Student: The target is a bacterial DUF2249 domain-containing protein, with this sequence: MSQDGAKVLDVRQVPPFQRHPLIFQTFESLGAGEAMVLVNDHDPKPLYYQFAAERAGRFEWEYLEQGPEVWRVQIRRK

The starting binder is: SMAEELLEILKDAFGDEEIARQAVKELEKDPRSLHTVLVVAKNVADDKDDVQEFVVDQMKYLGNKELGDIVAAKIGQ

A model of the two together, with the target as the first chain:
């Protein structure tokens, strides 16, 4: 399902250095098959590679909106 | 070595070899962090802003806020 069953985490008002810890805390709170939607003010490309390096095969990544001002990514826990 | 690969990327991204060496030295204290940072840096190396932001955040996240602040101030963040 779309956003109705997903945790929405909007980090645009979160200080930059706190964004990644908060995103990972939210991801770790998900049960298997559950998703979160990250809302960011830029492409979270470094975050994707951190997930790939640390959690290979345990997440799915889908852009829902690709800027230029708002970026939305659905991140599902597998 | 992972440290040598990362140093080259950070020297380019920071424009300051001494700051890059300090960052690598700090990240070497946690081999898991060094690996993660190297993987991320290699994949976003063509965007210096992405490299800078990620490394500063990782140093602060790992508890070396002081070095992270120094690096951020040096590179204008």
């Amino acid at each position: 399902m779309s956003q109705d069953g997903a945790k929405v985490l909007d980090v645009r008002q979160v200080p930059p250095f706190q964004r990644h810890p908060l995103i990972f805390q939210t991801f770790e709170s998900l049960g298997a098959g559950e998703a979160m939607v990250l809302v960011n003010d830029h492409d979270p490309k470094p975050l994707y590679y951190q997930f790939a390096a640390e959690r290979a095969g345990r997440f799915e990544w889908e852009y829902l909106e690709q800027g230029p001002e708002v970026w939305r990514v659905q991140i599902r826990r597998k | 070595s992972m440290a040598e690969e990362l140093l080259e990327i950070l020297k380019d991204a920071f424009g300051d070899e001494e700051i890059a060496r300090q960052a690598v030295k700090e990240l070497e204290k946690d081999p898991r962090s060094l690996h993660t940072v190297l993987v991320v840096a290699k994949n976003v190396a063509d965007d210096k802003d992405d490299v800078q932001e990620f490394v500063v955040d990782q140093m602060k996240y790992l508890g070396n806020k002081e070095l992270g602040d120094i690096v951020a101030a040096k590179i204008g963040q």

All structures and binding changes discussed here are computational predictions, not experimental observations.

Suppose I claim that Asn43→Ile makes a better binder than the starting design. Do you agree?

Tutor: I disagree; it is predicted to bind worse. The binder's Asn43 rests against the target's Tyr49, and with isoleucine there is no reliable bound arrangement. A branched, nonpolar side chain may fit poorly beside that ring. The starting design stays.

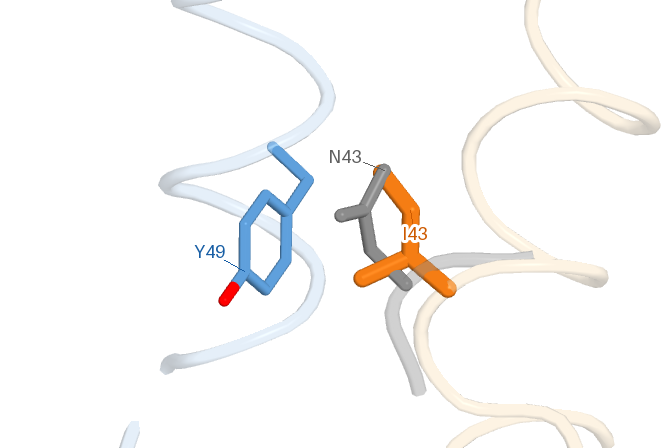
Asn43→Ile beside target Tyr49, with the old side chain in gray, the new one in orange and target residues in blue. Each close-up shows one of several predicted models, with close polar atoms joined by dashes; a bond that most other predictions lack is treated as absent in the text.

Student: Tell me plainly whether Val40→Ala + Asp57→Tyr helps or harms binding.

Tutor: It harms predicted binding and is dropped. Binder Val40 sits against target Pro46, Tyr49 and Gln50, while binder Asp57 grazes target Pro16 and Phe17. The mutant has no dependable placement. Alanine might leave a gap, or tyrosine might crowd its neighbours, but their effects can't be separated.

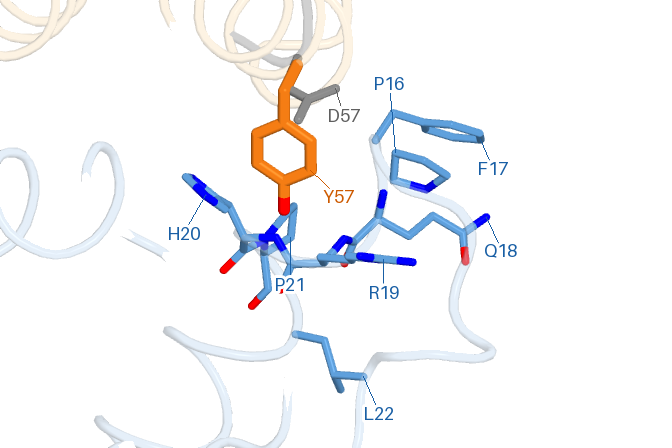
Asp57→Tyr overlaid on the earlier design's pose, with target residues Pro16 through Leu22.

Student: Would you estimate that Glu53→Gln improves, impairs or maintains binding?

Tutor: It is expected to improve binding greatly. Glu53, in the binder's fourth helix, only brushes target Pro16 and His42, and glutamine just brushes Pro16. Elsewhere, binder Asp57 settles against target Pro16, while binder Phe54 loses contact with target Pro46. These shifts hardly explain so large a gain, though removing a negative charge near the target may help. This becomes the best design so far.

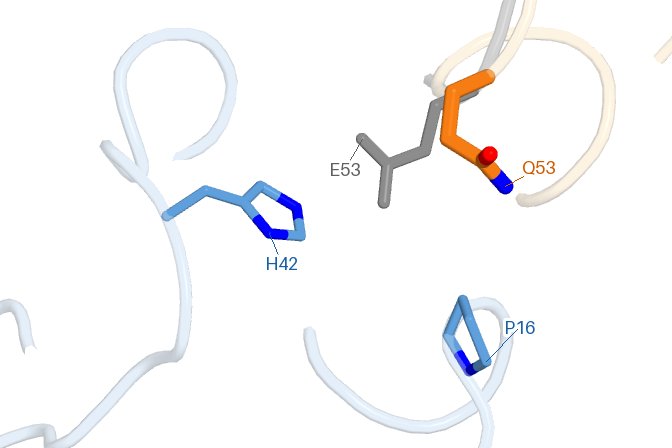
Glu53→Gln with target Pro16 and His42.

Student: Does Asn43→Gly disrupt association with the target?

Tutor: No, predicted association improves, and glycine is carried forward. Where asparagine leans on target Tyr49, glycine only skims that residue and target Lys45. Glycine usually costs a helix some stability, so perhaps the room it leaves beside the ring matters more here.

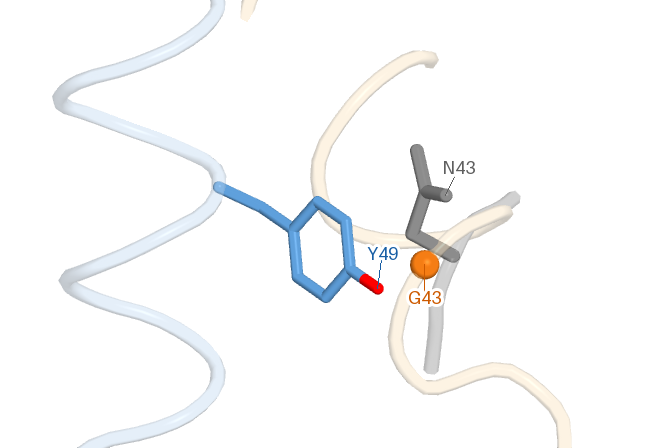
Asn43→Gly beside target Tyr49.

Student: Relative to the best design so far, is the Val44→Glu mutant a tighter or a looser binder?

Tutor: Far looser, by prediction, so valine stays. Val44, in the binder's third helix, nestles against target Lys45, Pro46 and Tyr49, and no convincing complex emerges with glutamate. Despite the nearby lysine, placing a charge against proline and an aromatic ring is probably costly.

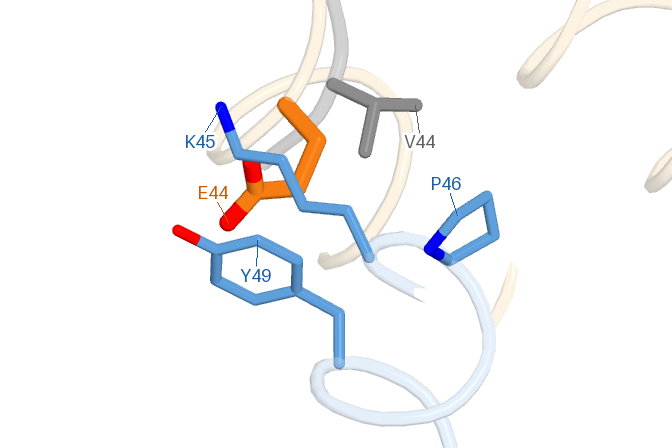
Val44→Glu overlaid on the earlier design's pose, with target Lys45, Pro46 and Tyr49.

Student: What verdict would you give Val40→Ile + Asp50→Asn?

Tutor: Unfavourable; computed binding falls steeply, and neither is kept. Binder Val40 meets target Pro46, Tyr49 and Gln50, and binder Asp50 also touches that proline. The mutant's contacts are uncertain. Isoleucine may overfill the valine's space, but the loss of aspartate's charge could also contribute.

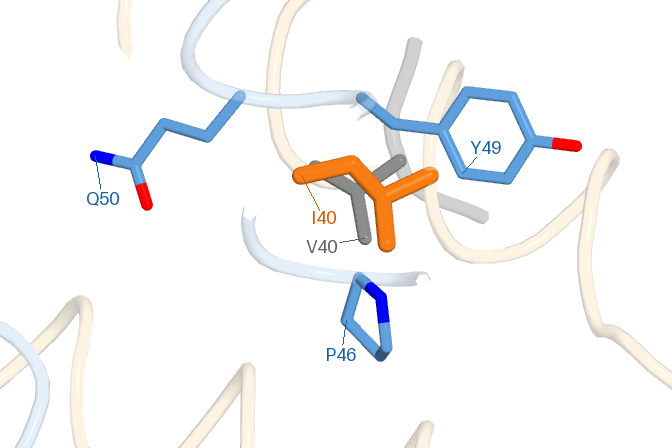
Val40→Ile with target Pro46, Tyr49 and Gln50.

Student: Here is a claim: Val44→Trp + Asp57→Phe binds better than the best design so far. Agree or disagree?

Tutor: Disagree; it is modelled as far worse and is set aside. Binder Val44 lies against target Lys45, Pro46 and Tyr49, and binder Asp57 against target Pro16 and Phe17. With both replaced by large rings, the binder finds no clear seat. Crowding at either position is plausible.

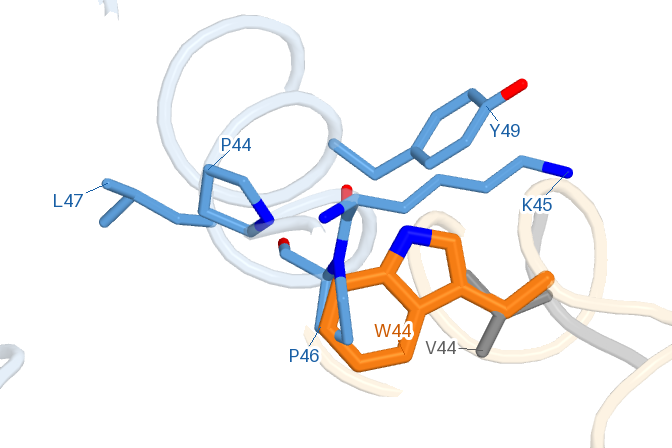
Val44→Trp overlaid on the earlier design's pose, with target Pro44, Lys45, Pro46, Leu47 and Tyr49.

Student: In plain terms, does Val39→Arg help or harm?

Tutor: It harms predicted binding severely, so Val39 remains. This binder valine touches the target's small, nonpolar Ala53, whereas the arginine mutant can't be placed with confidence. A long, charged side chain seems ill suited to such a close hydrophobic contact.

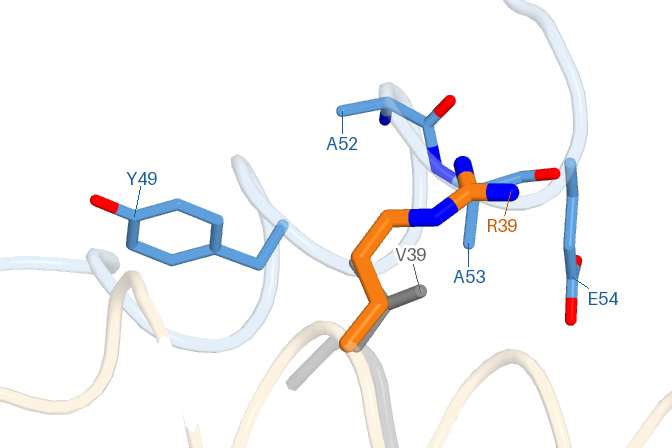
Val39→Arg overlaid on the earlier design's pose, with target Tyr49, Ala52, Ala53 and Glu54.

Student: Is Val40→Ser + Gly43→Ser likely to improve, impair or maintain binding?

Tutor: It is expected to impair binding badly, and both are discarded. Binder Val40 covers target Pro46, Tyr49 and Gln50, and binder Gly43 lies just within reach of target Lys45 and Tyr49. The serines give no trustworthy complex. Lost nonpolar packing at 40 or added bulk at 43 could be responsible.

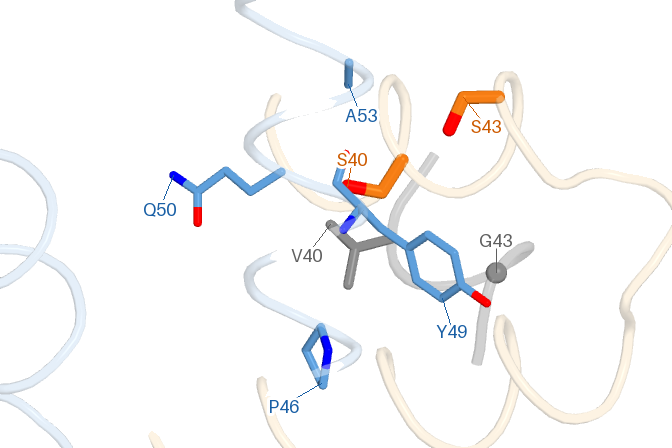
Val40→Ser + Gly43→Ser with target Pro46, Tyr49, Gln50 and Ala53.

Student: Does Gly43→Ile disrupt the association?

Tutor: Yes, predicted association is strongly disrupted, so glycine stays. Its glancing approach to target Lys45 and Tyr49 gives way to an uncertain binding mode. At this position glycine ranks above asparagine, and asparagine above isoleucine, which suggests little tolerance for bulk near the backbone.

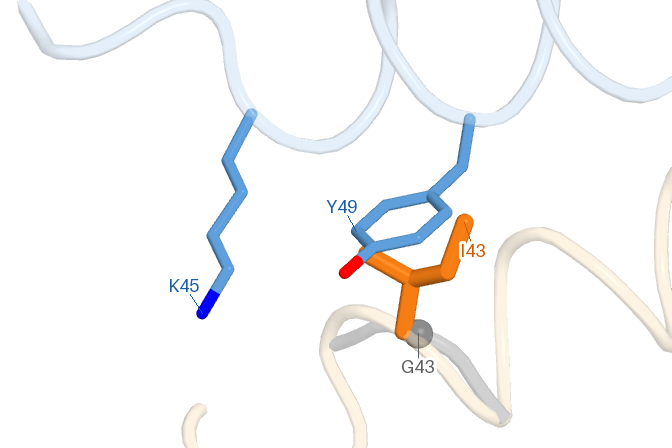
Gly43→Ile overlaid on the earlier design's pose, with target Lys45 and Tyr49.

Student: Is the Tyr61→Leu mutant tighter or looser than the best design so far?

Tutor: Tighter, in the prediction, and leucine is carried forward. Tyr61, in the binder's fourth helix, contacts target Pro21. Leucine keeps that contact and adds target Phe17, so it may fit this nonpolar patch more snugly.

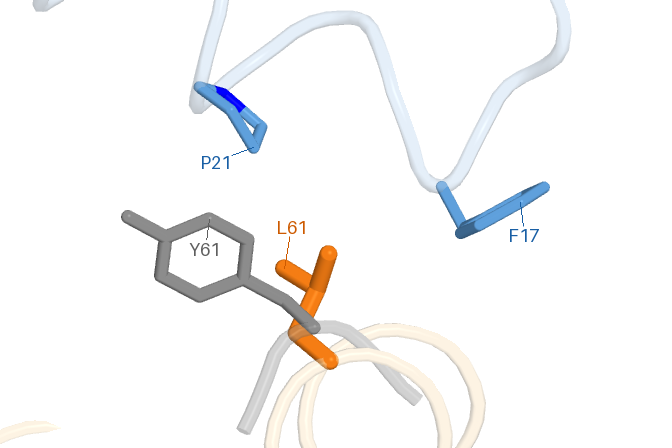
Tyr61→Leu with target Phe17 and Pro21.

Student: What is your verdict on Ser33→Arg + Val56→Ser?

Tutor: Favourable; computed binding goes up, and both are kept. Neither binder position has a lasting contact with the target, before or after. Elsewhere, binder Thr36 gains packing against target Ala53, as does binder Asp57 against target Pro16, a contact that comes and goes between designs. The benefit may be indirect, and neither substitution can take the credit alone.

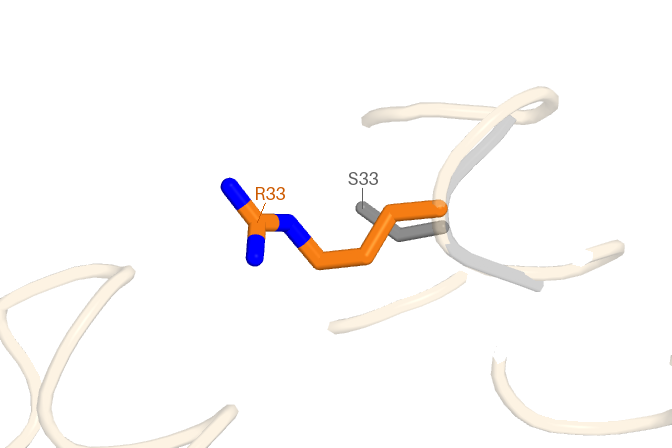
Ser33→Arg, with no target residue close enough to be drawn.

Student: Say I claim that Phe54→Gln improves on the best design so far. Do you agree?

Tutor: I disagree; predicted binding is far worse, and phenylalanine stays. The binder's Phe54 presses against target His20 and Gln50, bridging two stretches of the target's sequence. Glutamine yields no well-defined complex, probably because a flexible amide can't replace that broad aromatic surface.

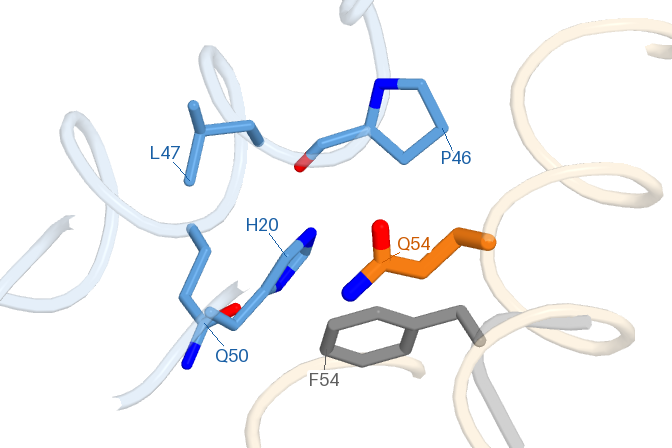
Phe54→Gln with target His20, Pro46, Leu47 and Gln50.

Student: Tell me whether Leu61→Asn helps or harms.

Tutor: Neither, really; modelled binding is about the same, so leucine remains. Asparagine gives up the packing against target Phe17 and Pro21 but forms a hydrogen bond to the backbone of Phe17. One interaction may roughly compensate for the other.

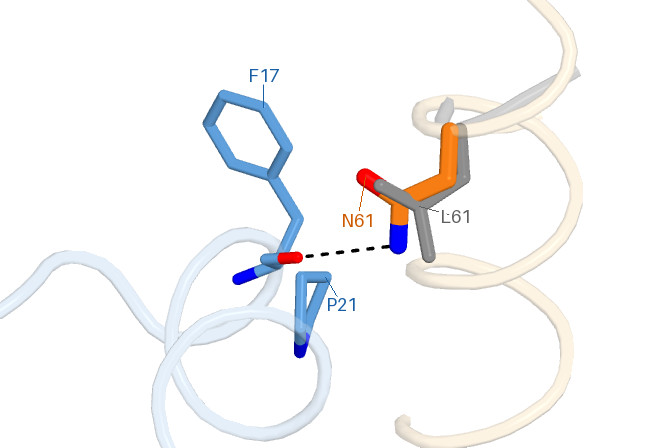
Leu61→Asn with target Phe17 and Pro21.

Student: Estimate whether Asp50→Tyr improves, impairs or maintains binding.

Tutor: It is expected to maintain binding, and aspartate is retained. Binder Asp50 touches target Pro46. Tyrosine also reaches target His42 and Lys45 and hydrogen-bonds to the backbone of target Asp43, while binder Thr36 loses target Ala53. A wider set of contacts doesn't guarantee a better design.

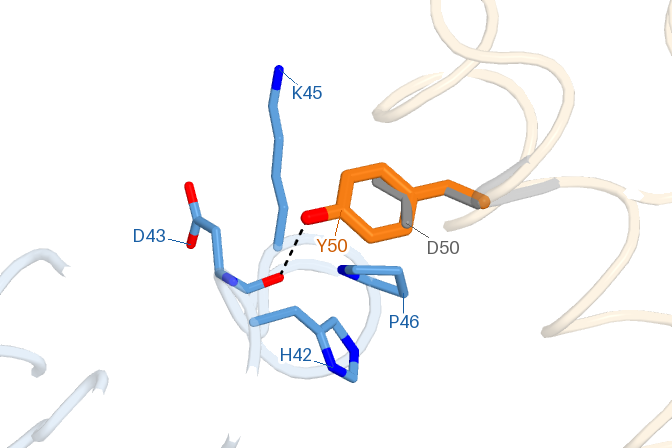
Asp50→Tyr with target His42, Asp43, Lys45 and Pro46.

Student: Does Lys60→Ile disrupt association with the target?

Tutor: No, predicted association is essentially unaffected, and lysine stays. Both side chains lie against target Phe17, suggesting that lysine's hydrocarbon stretch serves about as well as isoleucine. Meanwhile, binder Gln53 gains packing against target Pro16, and binder Leu61 loses target Phe17.

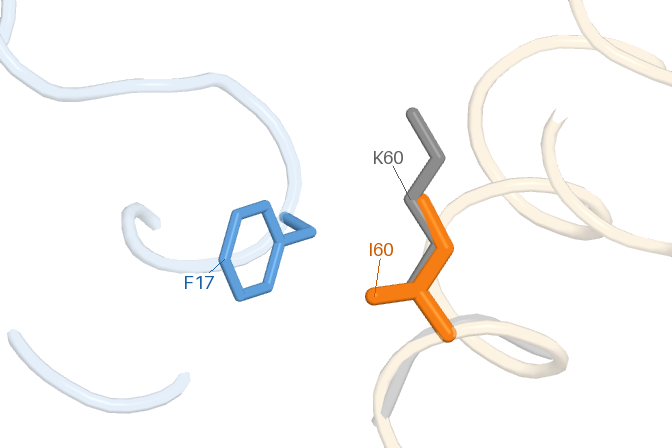
Lys60→Ile beside target Phe17.

Student: Which design is best overall?

Tutor: The one carrying Ser33→Arg + Asn43→Gly + Glu53→Gln + Val56→Ser + Tyr61→Leu. It is predicted to bind far better than the starting design, with a confidently modelled interface.

Its sequence is: SMAEELLEILKDAFGDEEIARQAVKELEKDPRRLHTVLVVAKGVADDKDDVQQFVSDQMKLLGNKELGDIVAAKIGQ

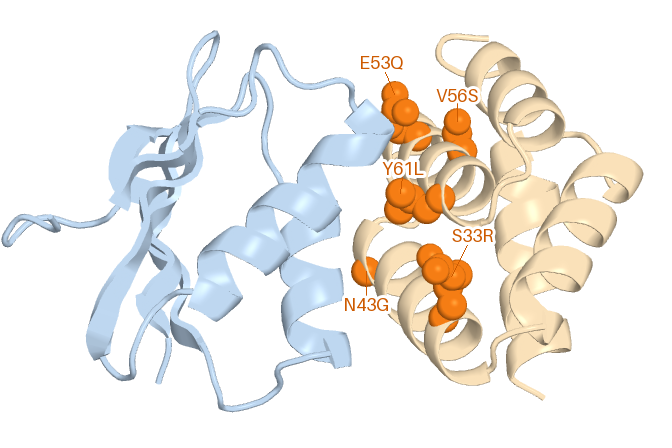
The whole final complex, with the target in pale blue, the binder in pale orange and the side chains that differ from the start as orange spheres.

Student: What does this target want from a binder?

Tutor: On the binder's third helix, the predictions favor compact nonpolar side chains: Val39 against target Ala53, and Val40 and Val44 around target Pro46 and Tyr49. Binder Thr36 adds a hydrogen bond to target Glu54, and glycine does best of the residues tried at binder position 43.

On the fourth helix, they favor aromatic Phe54 against target His20 and Gln50, and neutral glutamine over glutamate at binder position 53. Binder Asp57, Lys60 and Leu61 cover the target's Pro16, Phe17 and Pro21. This helix allows some variety, since tyrosine at 50, isoleucine at 60 and asparagine at 61 each leave predicted binding about level.

In the binder, the predictions argue against arginine at 39, isoleucine at 43, glutamate at 44 and glutamine at 54. Replacing Val40 or putting an aromatic ring at 44 or 57 also looks risky, though that evidence comes only from paired substitutions.